# Fitting a nanobody to a Mur ligase domain

A tyrosine on a helix, next to a strand bearing two isoleucines, is the landmark of this binding site. The target is a Mur ligase family, glutamate ligase domain protein from *Roseburia inulinivorans*, and the binder is a nanobody. All structures and binding effects here are predictions and may be mistaken.

Target sequence: MRLPPFLWQGIFKVDREQIKAALAKQIVPGRCQNMTAGTGYVFLIDYAHNEMSLRNLLETLRKFKPARLIVIFGCGGNRSVLRRYQMGETAGRLADFTIITSDNPRWEDPERIMNQIEDGLRGAVCAGEKPSYIKISDRRAAVEYAVSMAEKRDIIVLAGKGHESYQEIKGIRYPLDDRKIVQEALDGGIREYHC

Starting nanobody: QVQLAESGGGLVQPGGSLRLSCSASGGFSRIGYVGWYRQAPGKQRELVASITNVKRTYTNYADSVKGRFTISRDNVEKRVYLEMNNLKPEDTAVYYCNAVEGTRNYWGQGTQVTVSS

This is the structural model for those sequences.
Amino acid sequence: MRLPPFLWQGIFKVDREQIKAALAKQIVPGRCQNMTAGTGYVFLIDYAHNEMSLRNLLETLRKFKPARLIVIFGCGGNRSVLRRYQMGETAGRLADFTIITSDNPRWEDPERIMNQIEDGLRGAVCAGEKPSYIKISDRRAAVEYAVSMAEKRDIIVLAGKGHESYQEIKGIRYPLDDRKIVQEALDGGIREYHC
Amino acid sequence: QVQLAESGGGLVQPGGSLRLSCSASGGFSRIGYVGWYRQAPGKQRELVASITNVKRTYTNYADSVKGRFTISRDNVEKRVYLEMNNLKPEDTAVYYCNAVEGTRNYWGQGTQVTVSS
Repeated sequence: MRLPPFLWQGIFKVDREQIKAALAKQIVPGRCQNMTAGTGYVFLIDYAHNEMSLRNLLETLRKFKPARLIVIFGCGGNRSVLRRYQMGETAGRLADFTIITSDNPRWEDPERIMNQIEDGLRGAVCAGEKPSYIKISDRRAAVEYAVSMAEKRDIIVLAGKGHESYQEIKGIRYPLDDRKIVQEALDGGIREYHC
Repeated sequence: QVQLAESGGGLVQPGGSLRLSCSASGGFSRIGYVGWYRQAPGKQRELVASITNVKRTYTNYADSVKGRFTISRDNVEKRVYLEMNNLKPEDTAVYYCNAVEGTRNYWGQGTQVTVSS
């Protein structure tokens, strides 16, 4: 049985209460129906796109004691620069691993936006701790990376866009749907690639 | 425990070229992301270029090096390269290879690149 597709019914477009309900099913003992020793993890999509909402989301997810808490997000272009730093700092403090990617870069270079998020994330490092993150500007590639390294009891959250069905680049809205990207990555399986 | 080693740094005149190489103990077959970072004196370490190989190959470049630098991965030689062309004095830095296996980061010791007349 493919555990991730089974979970999609409850978690693609969830608010905090829906997150709790979806996680309760995943964490409850005995949830692994007649499956062999497979890997069960949860992949969530959320609207969090500012410091406060990201903080609340990650703090809530921590209460479920995942093996690893992984967040994938970017920030909008031609919008607050302070938000980029603040969200990066929050991810650096509260997630175990961060994949910095693109949201709606609009008229800005997506790499510049991601560098500002990175600066915030690196500023959150405590003495003796090293931030754990990567930057992948292509949002589909970021999701594919996350799926490829997902392990049992991970919680992965793709934040920022929620239901949006586009990515805005230089004034043009290209089709891009986080739910579809995640479903395709999960259905396609993971194959090791040679570099 | 992945150990990374950089090579190919050196002194070069403005407009010149260098090719940096990164090798990993055991190769890169389990490494989905490799980045080249650089750190100039008094500055923070910054990403220069990265290559991600899971289902497809994706590369990213810092604005300051687009069109001049190329990252590539050679599975036969088990190396990741950074080809640096049209070098400028502001490219002077220690260059570090970063490899990420899942969520685990590995770093090399760095190789110095100096661009000076």

Numbering is sequential along each chain and follows no antibody scheme. The landmark is target Y145, and the isoleucines are I134 and I136. Every mutation is in the nanobody, and each mutant is built on and compared with the current lead, initially the starting design.

## 1. Y58K and G102W

Together, Y58K and G102W decrease predicted affinity sharply. In the lead, Y58 of CDR2 rests on target D138 and A141, while G102 of CDR3 makes a backbone hydrogen bond to target Y145. The mutant has no reliable pose. Tryptophan may crowd the close approach that glycine allows, but losing the Y58 ring could also matter.

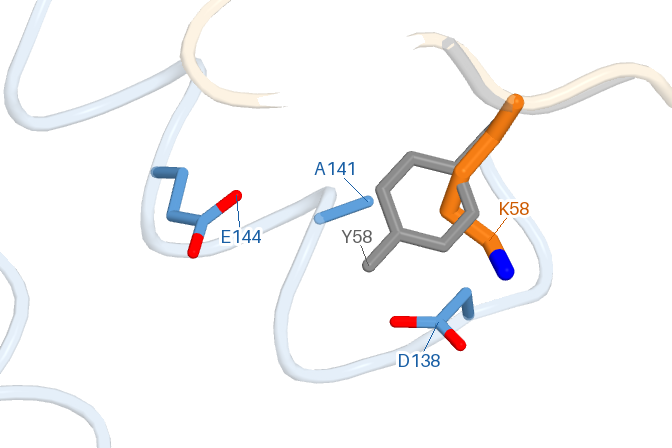
Y58K overlaid on the lead's pose near target D138, A141 and E144, with the old side chain gray, the new one orange and target residues blue. Here and below, any dashes link polar atoms that lie close in one sampled model; the description keeps to bonds found in a majority of the models.

## 2. Y33F

With Y33F, predicted affinity increases. This CDR1 tyrosine lies against target I134, I136 and Y145, and hydrogen-bonds to the K135 backbone. Phenylalanine gives up that bond but keeps both isoleucine contacts, so a purely nonpolar ring may suit this greasy patch better. The mutant becomes the current lead.

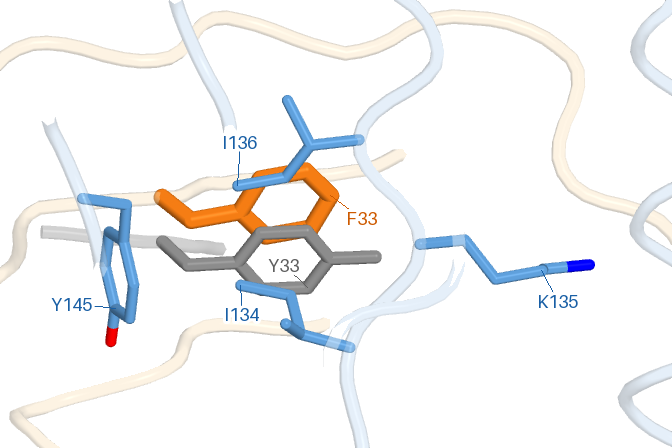
Y33F beside target I134, K135, I136 and Y145.

## 3. T52V and K55R

Predicted affinity increases when T52V and K55R are combined in CDR2. T52 only grazes target I136 and Y145, whereas valine, similar in shape but nonpolar, settles against I136. Arginine keeps the lysine's contact with target E144 and reaches on to hydrogen-bond with the G188 backbone. Nanobody V100 also gains a backbone bond to target Y145. Either mutation could be responsible, and both carry forward.

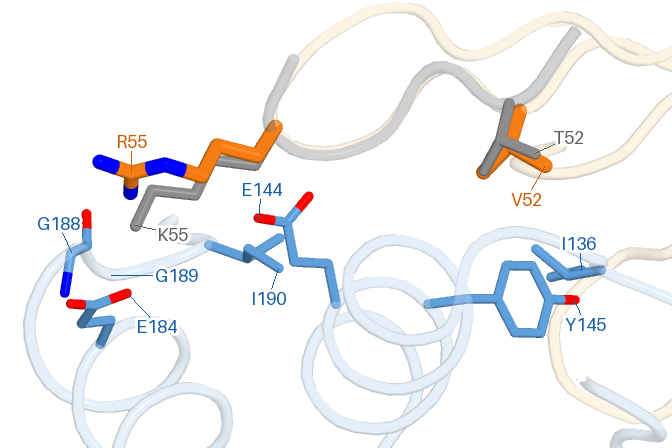
T52V and K55R near target I136, E144, Y145 and G188.

## 4. T103D

T103D causes a large decrease in predicted affinity. The CDR3 threonine hydrogen-bonds to target R68 and sits against F97 and M149, but with aspartate no dependable pose emerges. Although an acid might seem a good partner for R68, placing charge against the nonpolar neighbours probably costs too much.

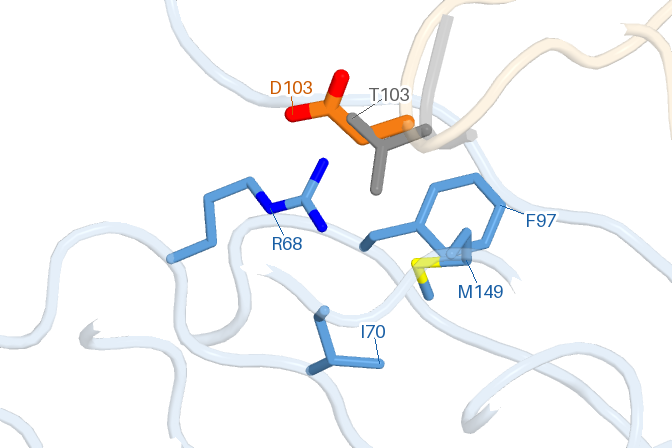
T103D overlaid on the lead's pose near target R68, F97 and M149.

## 5. Y58E and G102L

For Y58E with G102L, predicted affinity decreases steeply. The binding mode becomes uncertain, so new contacts cannot be assigned. Glutamate would put negative charge near target D138, where the tyrosine rests, and leucine would add bulk where the glycine backbone meets target Y145. Either could be the cause.

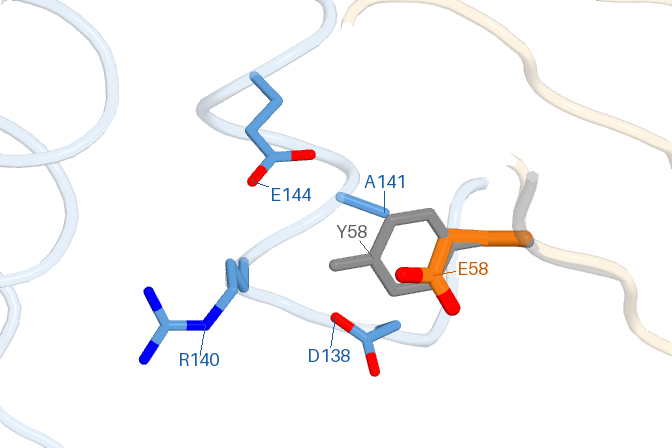
Y58E overlaid on the lead's pose near target D138, R140, A141 and E144.

## 6. F33Y and V54G

Pairing F33Y with V54G decreases predicted affinity greatly. Y33 recovers its bond to the target K135 backbone, but glycine abandons the CDR2 valine's packing on target Y145 and S148 and merely brushes E144. Nanobody R56 also loses its salt bridge to E144. The reversion undoes an earlier gain, and removing the valine probably adds to the cost.

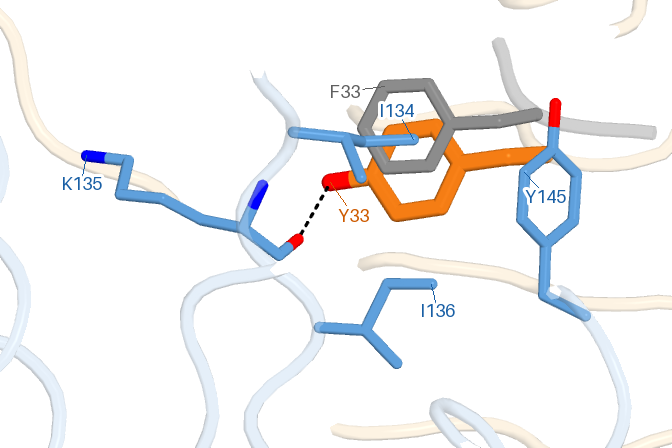
F33Y beside target I134, K135, I136 and Y145.

## 7. Y58D and N105Y

A large decrease in predicted affinity follows Y58D and N105Y. The pose shifts, and aspartate, lacking the ring that rests on target D138 and A141, only skims I136 and D138. In CDR3, a hydrogen bond from N105 to target S132 gives way to faint tyrosine contacts with P131 and Y133. Repulsion from D138 is plausible, though this pair cannot establish it.

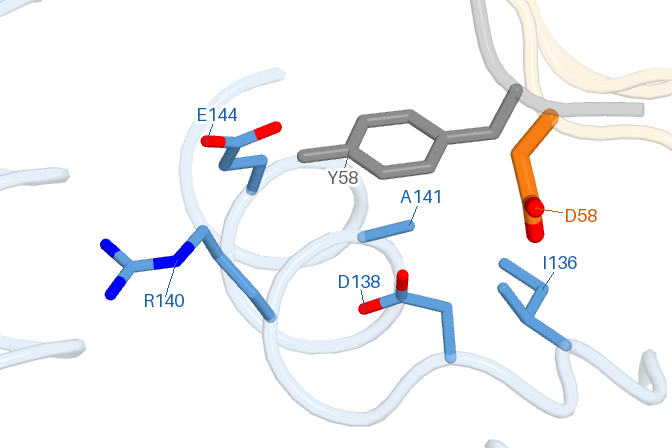
Y58D near target I136, D138, A141 and E144.

## 8. N105Y

On its own, N105Y decreases predicted affinity. Tyrosine trades the hydrogen bond to target S132 for packing on S132 and Y133 and a bond to the Y133 backbone, while nanobody R55 loses its packing on target G188. These contacts do not clearly explain the loss. It is milder than in mutant 7, suggesting that Y58D adds harm there.

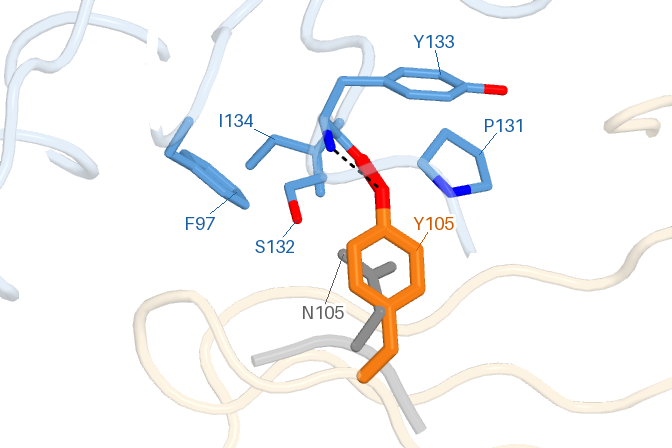
N105Y beside target P131, S132 and Y133.

## 9. T103F

Predicted affinity decreases sharply with T103F. Phenylalanine extends the threonine's packing on target F97 and M149 to R68, I70 and Y145, but cannot supply its hydrogen bond to R68. Wider contact need not mean a better fit. Taken with T103D, this suggests that the position prefers a small, uncharged side chain with a hydroxyl.

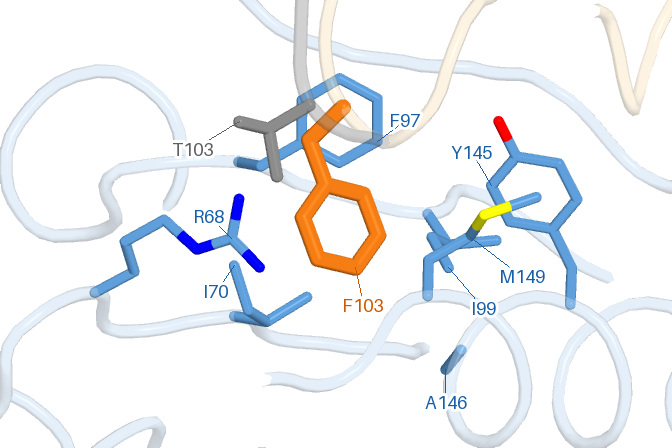
T103F among target R68, I70, F97, Y145 and M149.

## 10. F33Y and G102A

F33Y plus G102A produces a large decrease in predicted affinity. Y33 touches the same target residues as F33, namely I134, I136 and Y145, and alanine keeps the backbone bond to Y145, so the contacts explain little. Even a methyl group may strain the loop at position 102, although the reversion at 33 confounds that reading.

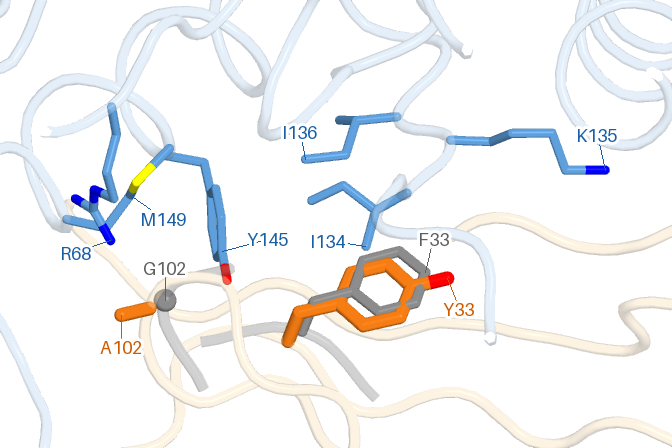
F33Y and G102A near target I134, I136, Y145 and M149.

## 11. G32M and V100W

G32M and V100W leave predicted affinity about the same. In CDR1, methionine turns a glancing contact with target Y145 into packing. In CDR3, tryptophan retains the valine's contacts with target F97 and I134 and adds Y133, but loses the backbone bond to Y145. The pose shifts, and gains and losses may cancel. Neither mutation is kept.

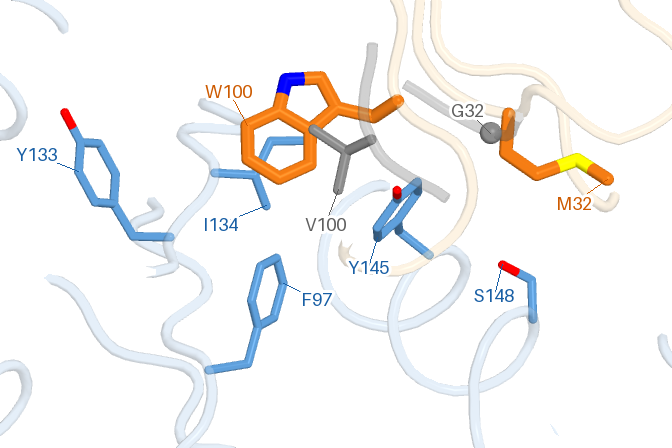
G32M and V100W near target F97, Y133, I134 and Y145.

## 12. R30G and T57I

Predicted affinity is essentially unchanged by R30G and T57I. Neither position, in CDR1 and CDR2 respectively, touches the target consistently before or after, which probably explains the tolerance. Nanobody Y58 picks up a hydrogen bond to target E144 without evident benefit, and the current lead stands.

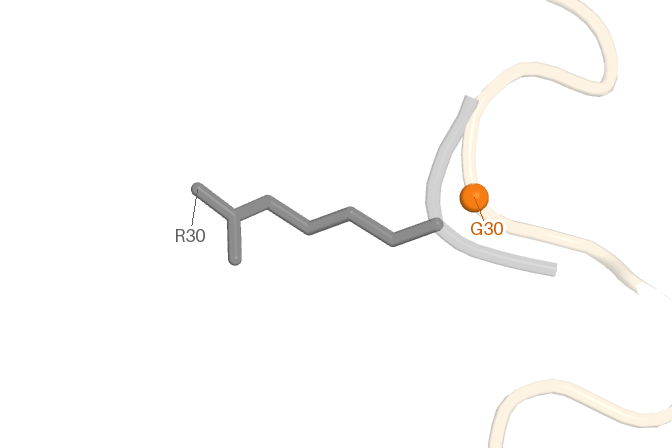
R30G, with no target residue close enough to draw.

## 13. F33M and G102D

Combining F33M with G102D decreases predicted affinity severely, and no trustworthy pose remains. A flexible methionine replaces the ring lying on target I134, I136 and Y145, while a charged side chain appears where the glycine backbone meets Y145. Both could disturb the fit, and their effects cannot be separated.

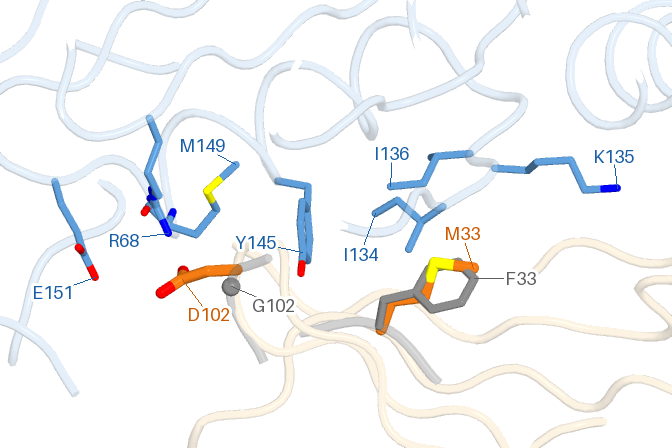
F33M and G102D overlaid on the lead's pose near target I134, I136, Y145 and M149.

## 14. G102L and R104K

With G102L and R104K, predicted affinity decreases heavily. This mutant also lacks a credible pose. R104 in CDR3 has no lasting target contact, and lysine preserves its charge. Suspicion therefore falls on replacing the glycine that bonds to target Y145, though that mutation is not tested alone.

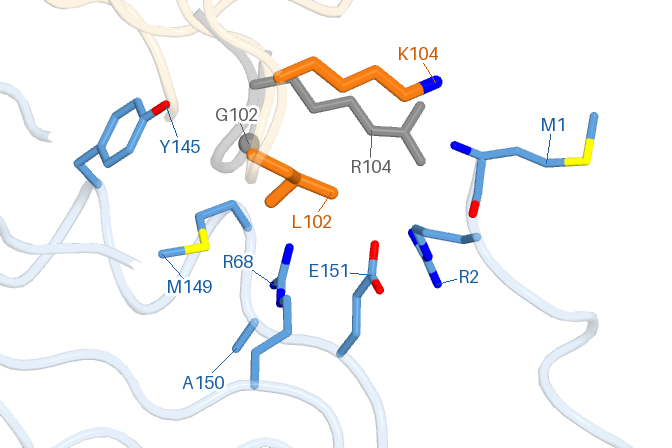
G102L and R104K overlaid on the lead's pose near target R68, Y145 and M149.

## 15. R55L and R56N

R55L with R56N makes little difference to predicted affinity. Leucine still touches target E144 but loses the arginine's bond to the G188 backbone. Asparagine replaces the R56 salt bridge to E144 with hydrogen bonds, and removes a positive charge near target R140. That relief may offset the losses. The pair is not adopted.

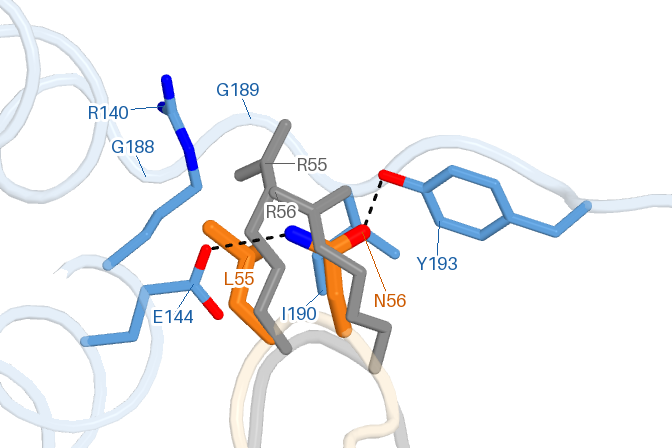
R55L and R56N near target R140, E144 and G188.

## 16. T57I and N105H

Predicted affinity increases with T57I and N105H. Position 57 still makes no steady contact, while histidine exchanges the asparagine's bond to target S132 for one to the Y133 backbone. Elsewhere, nanobody Q44 and R55 gain hydrogen bonds to target R122 and the A185 backbone, respectively.

Histidine is the likelier contributor, since T57I appears in the neutral mutant 12, but it is not isolated. Y105 also bonds to Y133 and fares worse, so the smaller ring may matter more than the bond itself. This mutant becomes the current lead.

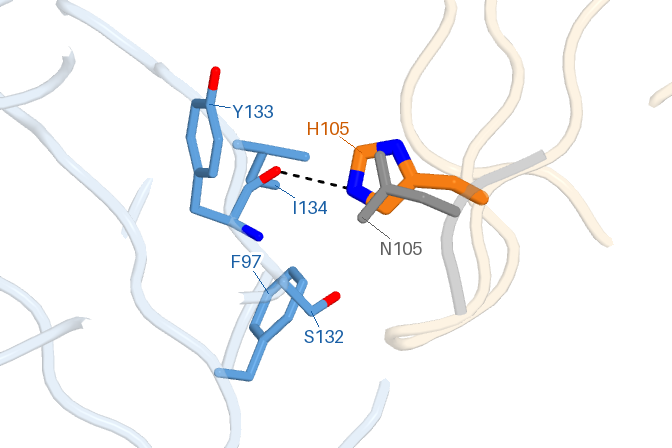
N105H beside target S132, Y133 and I134.

## 17. R55L

R55L alone leaves predicted affinity roughly level. Leucine keeps the packing on target E144 and G188 but loses the arginine's bond to the A185 backbone, while nanobody Y58 gains a bond to E144. Positive charge at position 55 therefore seems dispensable. The current lead retains R55.

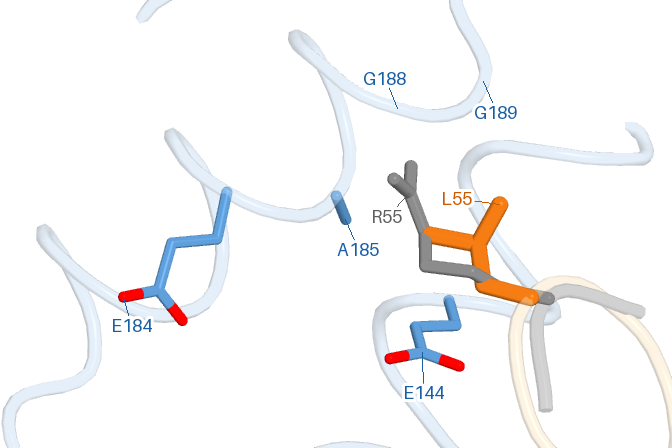
R55L near target E144, A185 and G188.

## What this target wants from a binder

The best design is mutant 16, which carries Y33F, T52V, K55R, T57I and N105H. Its predicted affinity is far higher than that of the starting design, and its interface is modelled with confidence.

Final nanobody: QVQLAESGGGLVQPGGSLRLSCSASGGFSRIGFVGWYRQAPGKQRELVASIVNVRRIYTNYADSVKGRFTISRDNVEKRVYLEMNNLKPEDTAVYYCNAVEGTRHYWGQGTQVTVSS

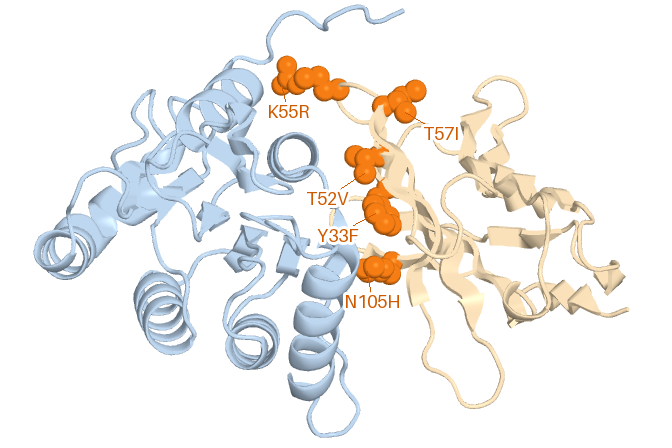
The final complex, with the target pale blue, the nanobody pale orange and side chains that differ from the start as orange spheres.

The predictions favor nonpolar cover for target I134, I136 and Y145, supplied by the nanobody's F33, V52, V54 and V100. Phenylalanine is preferred to tyrosine at 33, whereas the evidence for the valines comes only from paired mutations.

In CDR3, they favor G102 against target Y145, a small, neutral T103 beside target F97 and M149, and histidine at 105 along the target strand. In CDR2, they favor keeping the Y58 ring on target D138 and A141. Nanobody positions 55 and 56, facing target E144, tolerate uncharged replacements.

The predictions argue against aspartate or phenylalanine at 103 and tyrosine at 105. Any side chain at 102, or a charged one at 58, also looks risky: every such mutant shows a large decrease in predicted affinity, though each carries a second mutation.